Design review of a nanobody against a FeoA-like protein

The surface covered by the nanobody combined strands, helices and loops on the ferrous iron transporter FeoA-like domain-containing protein from Bacillota. All structures and binding effects here were computed rather than measured, and may be mistaken.

Target sequence: MGIPMNKLGRGRSATVLGLTAQGAFRNRLLDLGLVPGTSVERVMTSPAGDPVCYRIRGAMIALRSSDAACVRVQD

Starting nanobody: QLQLVESGGGLVQAGGSMRLSCAASGSISSSVMGWHRQAPGKQRELVAAISGSEIMYDDSVKGRFTISRDNTKNTVYLQMNSLKVEDTAVYYCARVIRVEDLRSYWGQGTQVTVSS

Here is the predicted structure of the unmutated complex.
């Protein structure tokens, strides 16, 4: 079943398997491109230590650790 | 509302250098800032990003480009050295998108043209 995206190591890439989020929050994650088959890379952390930045389809997206955990990825 | 204005682009010969600036209308010290570029017929791509002291570069520009930030001036810079024709693009400054606010904060872009 893959791992939660927040467990992806820094500088590592993975492929999205799916989302455990529901409702409007799920739709926002889908709008960011977090759909099955999409590659994501954990890139860097915001200056305050949270959220964490991921590269998704060439864009940088910041997600809190708890939100990133709703994204399941294959490392 | 954050506004970003890029400057410093223009025409330069291959092998040359150019410095881009991105002036922000408000504080950027708590933000992850990035430079992107879009060449003709290509999608916009991330070139460099800066978060506190943490920095990331795309492999195509490592060793040639340097991103920096002056938080007292709310300005992000991109120093571009050893420029190649392939670096020709419109360069954009941006703040990293957050899930709570999908609104993009991009500047208007500045054209960089590298001639051989």
């Amino acid at each position: 079943m893959g791992i939660p995206m927040n467990k992806l190591g820094r500088g590592r890439s993975a492929t999205v398997l799916g989302l455990t989020a529901q409702g409007a929050f799920r739709n926002r994650l889908l709008d960011l491109g977090l759909v099955p088959g999409t590659s994501v890379e954990r890139v860097m952390t915001s200056p305050a230590g949270d959220p964490v930045c991921y590269r998704i389809r060439g864009a940088m997206i910041a997600l809190r650790s708890s939100d990133a955990a709703c994204v399941r990825v294959q490392d | 509302q954050l506004q970003l204005v890029e400057s410093g682009g223009g025409l330069v010969q291959a092998g040359g250098s150019m410095r881009l600036s991105c002036a922000a209308s408000g504080s950027i010290s708590s933000s992850v800032m990035g430079w992107h570029r879009q060449a003709p017929g290509k999608q916009r791509e991330l070139v460099a990003a800066i978060s506190g002291s943490e920095i990331m570069y795309d492999d195509s520009v490592k060793g040639r480009f340097t991103i920096s930030r002056d938080n007292t001036k709310n300005t992000v810079y991109l120093q571009m050295n050893s420029l190649k024709v392939e670096d020709t693009a419109v360069y954009y400054c941006a703040r990293v998108i957050r899930v709570e606010d999908l609104r993009s904060y991009w500047g208007q872009g500045t054209q960089v043209t590298v001639s051989s």

Residues are numbered sequentially along each chain, not by an antibody scheme. Every mutation was in the binder, and each variant was built on and compared with the incumbent, the best design up to that point.

Against the starting design, E54S in CDR2 was predicted to leave binding about the same. The start had no reliable pose on the target, and the new serine only grazed target M44 and T45. The mutation was not kept.

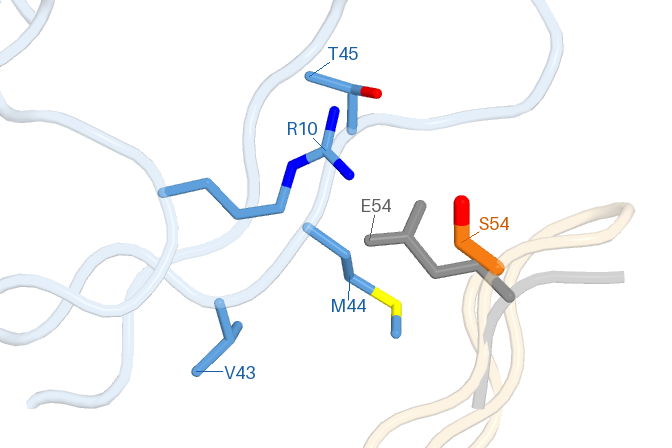
E54S with target R10, V43, M44 and T45, showing the old side chain in gray, the new one in orange and target residues in blue. Throughout, dashed lines are the polar contacts of just the one model drawn; the discussion ignores those that don't recur across predictions.

The E54R variant looked like a wash in the predictions. Reversing the charge still gave no dependable pose, so there were no contacts to interpret, and the start remained the incumbent.

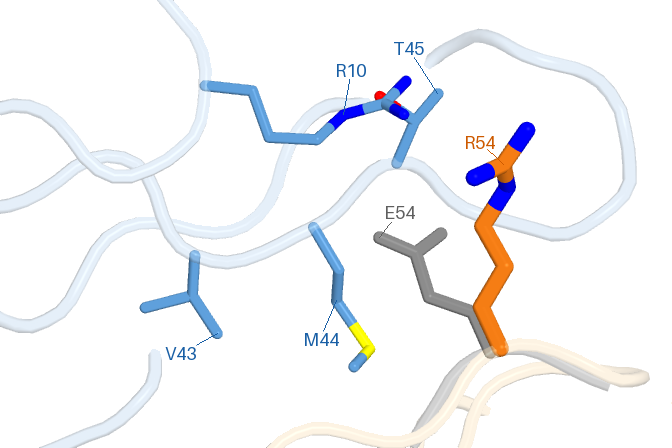
E54R with target R10, V43, M44 and T45.

With S30N in CDR1 and E54H in CDR2, the variant likely ranked alongside the incumbent in predicted binding. These polar replacements left its placement unresolved, and neither was carried forward.

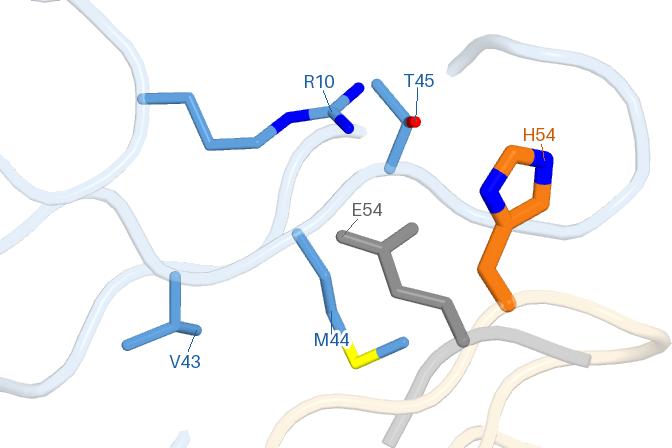
E54H with target R10, V43, M44 and T45.

With I55T in CDR2 and I97P in CDR3 together, the modelled interaction was greatly reinforced. A defined pose emerged in which the backbone of binder P97 hydrogen-bonded to that of target A62, while binder T55 only brushed target M44. Proline restricts the backbone and may have held CDR3 in a shape suited to the target strand, but neither mutation was tried alone, so the credit belonged to the pair. Both were kept.

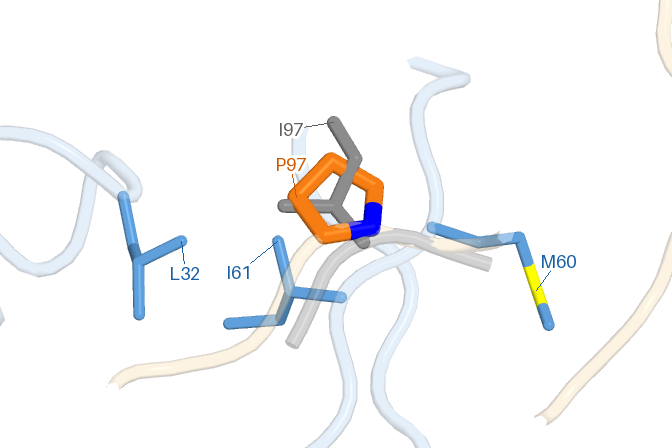
I97P with target L32, M60 and I61.

Against this new incumbent, V32W in CDR1 was predicted to make a far poorer binder. The valine had rested on target A62, and tryptophan reached target P51 as well. However, binder S51 lost target M44, and binder E54 lost both its salt bridge to target R10 and its packing against target T45. The large ring probably crowded CDR2 out of position, and valine was retained.

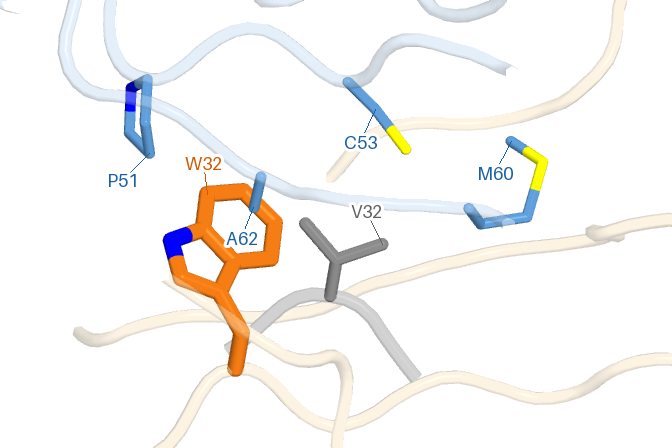
V32W with target P51, C53, M60 and A62.

The V96F variant, in CDR3, looked like a step backward in predicted binding. Valine had lain against target M60 and I61, whereas phenylalanine met target C53, M60 and A62 in a shifted pose. Binder L46, S51 and M56 picked up target M44, P51 and T45, respectively, but the same CDR2 contacts disappeared as with V32W. This hydrophobic patch seemed to accommodate a compact branched side chain better than a ring, and the mutation was dropped.

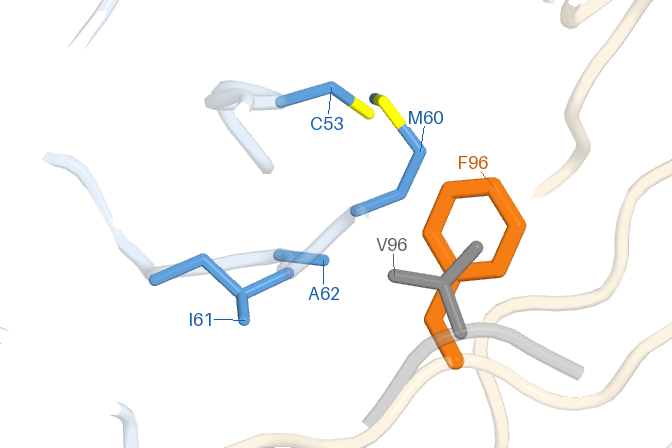
V96F with target C53, M60, I61 and A62.

With S53Y in CDR2, the binder was expected to rank level with the incumbent. Serine had only skimmed target P47, and tyrosine found no lasting partner, which suggested a position at the margin of the interface. Serine stayed.

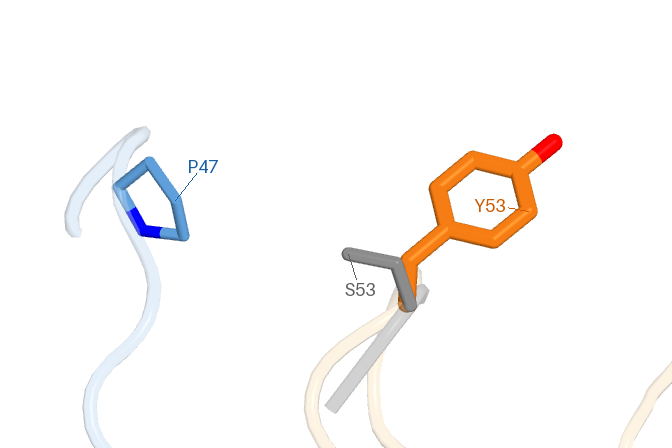
S53Y with target P47.

Due to S51D in CDR2, the predicted interaction was strengthened. Serine had contacted target M44, while aspartate sat against target P51 as the pose moved. Binder framework residue L46 gained packing against target M44 and C53, and binder E54 exchanged its contacts with target R10 and T45 for a hydrogen bond to target S46. Binder R98 also came off target A62. The benefit may have come from this overall reseating, since the aspartate formed no salt bridge. S51D was carried forward.

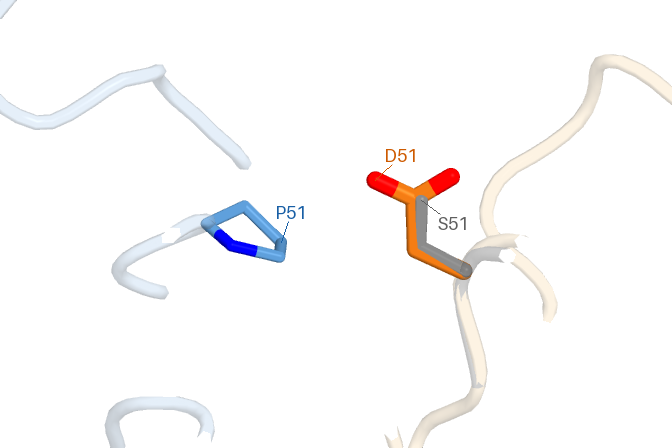
S51D with target P51, the old binder overlaid on the new pose.

Against that incumbent, R98T in CDR3 was predicted to yield a better binder. Arginine had placed its positive charge near target R64. Threonine instead settled against target A62, and neighboring binder V99 gained contact with target L32. A small neutral side chain plausibly relieved the repulsion and let the loop sit closer, and the mutation was kept.

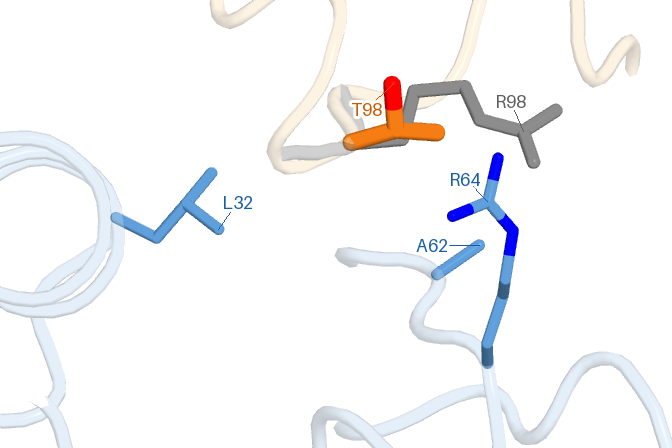
R98T with target L32, A62 and R64.

The E100D variant, also in CDR3, looked like a draw in computed binding. Glutamate had been near the similarly negative target D67, and the shorter aspartate formed a salt bridge with target R64. Binder V99 lost target L32, however, which may have cancelled the gain. The incumbent stood.

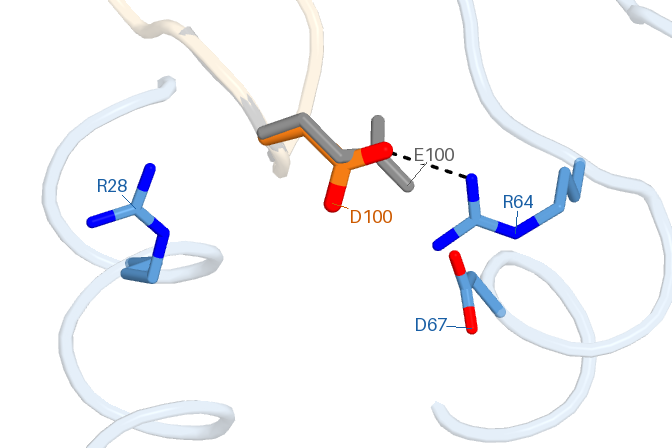
E100D with target R28, R64 and D67.

With E100Q, the binder again likely ranked beside the incumbent in the predictions. Glutamine removed the negative charge near target D67, and the residue made a backbone hydrogen bond to target R28. Since neither replacement helped, that apparent repulsion probably cost little. Glutamate was retained.

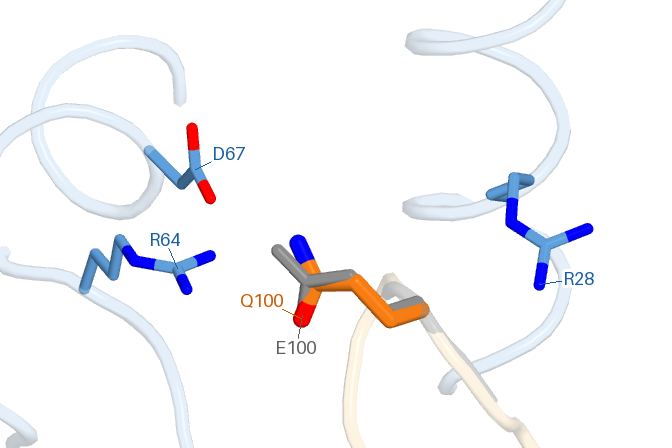
E100Q with target R28, R64 and D67.

Y57F in CDR2 left the modelled strength of the interaction essentially undisturbed. Tyrosine had made glancing contact with target R10 and M44, and without the hydroxyl only the touch on M44 remained. Farther away, binder L102 gained target R28 while binder V99 lost target L32, possibly an even trade. The mutation was not adopted.

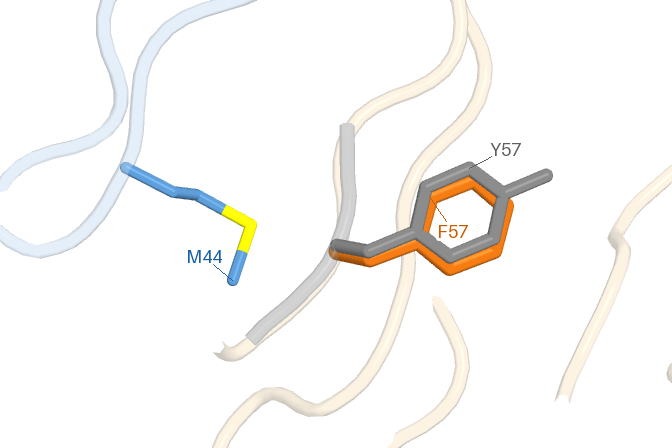
Y57F with target M44.

Against the incumbent, E54R was this time predicted to improve binding. Glutamate had leaned on target S46, whereas arginine lay along target A48 and D50 and hydrogen-bonded to the D50 backbone. A long, positive hydrogen-bond donor seemed well matched to a loop bearing an acidic residue. The same mutation had made no clear difference in the starting design, presumably because it needed an established pose to be useful. It was now kept.

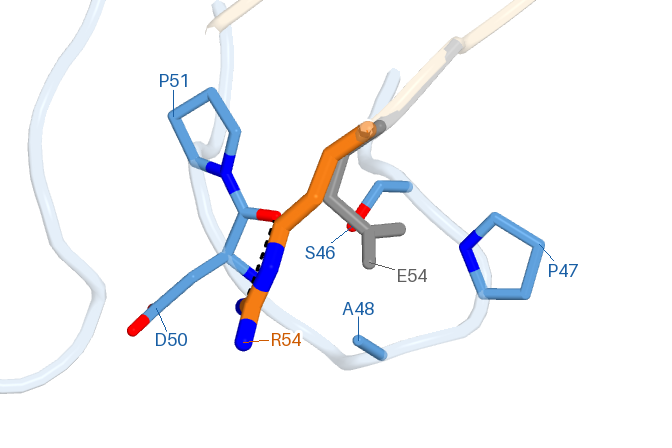
E54R with target S46, P47, A48, D50 and P51.

The T98W variant, in CDR3, looked like a large step backward in predicted binding. Threonine had fitted against target A62, but with tryptophan the binder could no longer be placed reliably. There was probably too little room for a rigid, bulky ring beside the backbone pairing at binder P97. Threonine stayed.

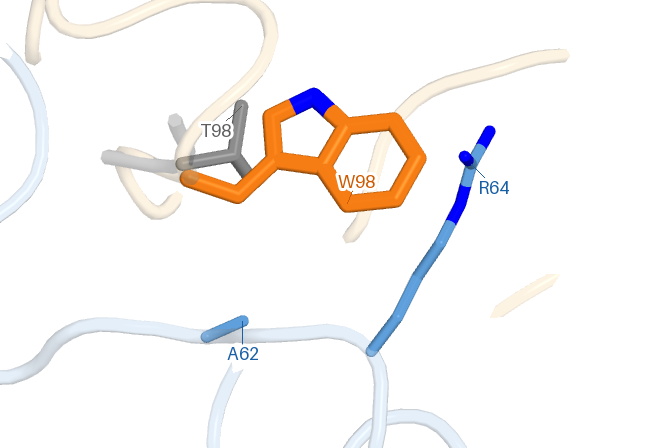
T98W with target A62 and R64.

With D101Q in CDR3, the variant was predicted to rank above the incumbent as a binder. Aspartate had scarcely reached target R28, and glutamine held no consistent contact, so its own contacts did not explain the result. Binder L102 did gain packing against target R28, hinting at an effect on loop shape, although that contact had also appeared with Y57F without a net benefit. D101Q was kept.

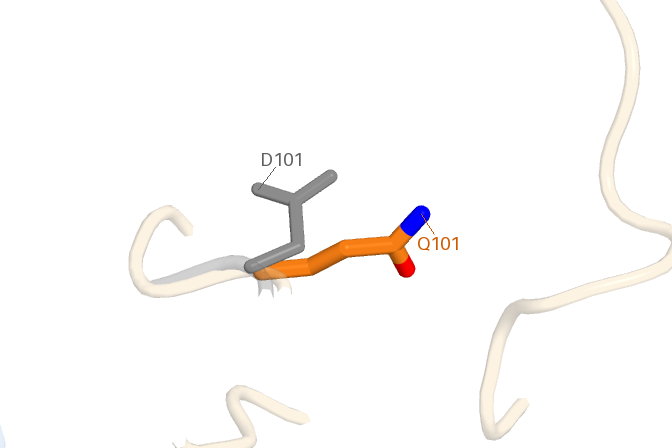
D101Q, with no target residue near enough to be drawn.

After D51F in CDR2, the computed interaction was about as strong as before. Phenylalanine rested on target P51 just as aspartate had, suggesting that reaching this proline mattered more than carrying a negative charge. Aspartate was retained.

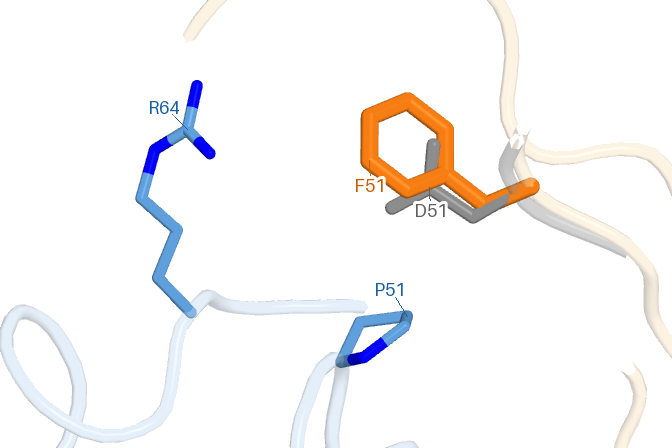
D51F with target P51 and R64.

The best design overall carried S51D, E54R, I55T, I97P, R98T and D101Q. It was predicted to bind far better than the start, with a confidently modelled interface.

Final nanobody: QLQLVESGGGLVQAGGSMRLSCAASGSISSSVMGWHRQAPGKQRELVAAIDGSRTMYDDSVKGRFTISRDNTKNTVYLQMNSLKVEDTAVYYCARVPTVEQLRSYWGQGTQVTVSS

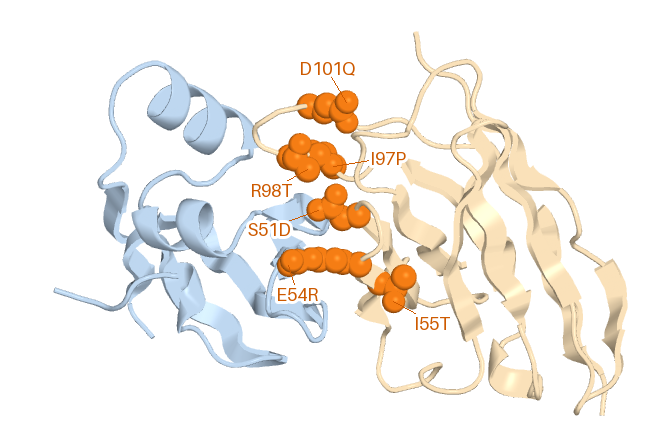
The final complex, with the target in pale blue, the binder in pale orange and side chains that differ from the start as orange spheres.

On this target, the predictions favored a CDR3 lying closely along the strand from target M60 to A62. That meant a compact hydrophobic residue at binder position 96, backbone pairing at binder P97 (introduced together with T55), and a small neutral residue at binder position 98, with binder V32 also covering target A62. On the helical surface, aliphatic side chains did the packing: binder V99 met target F25 and L29, and binder L102 met target R28, D31 and L32. Between them, at binder position 101, neutral glutamine was preferred to aspartate.

Around the target loop, the predictions favored a residue at binder position 51 that reached target P51, whether aspartate or phenylalanine, and arginine at binder position 54 once the pose was established. Hydrophobic binder L46 and M56 covered target M44, and binder D59 formed a salt bridge with target R10, though none of these was varied. The replacements tried at binder positions 53, 57 and 100 made little difference. The changes to avoid, according to the predictions, were bulky aromatic rings at binder positions 32, 96 and 98, and a positive charge at binder position 98 facing target R64.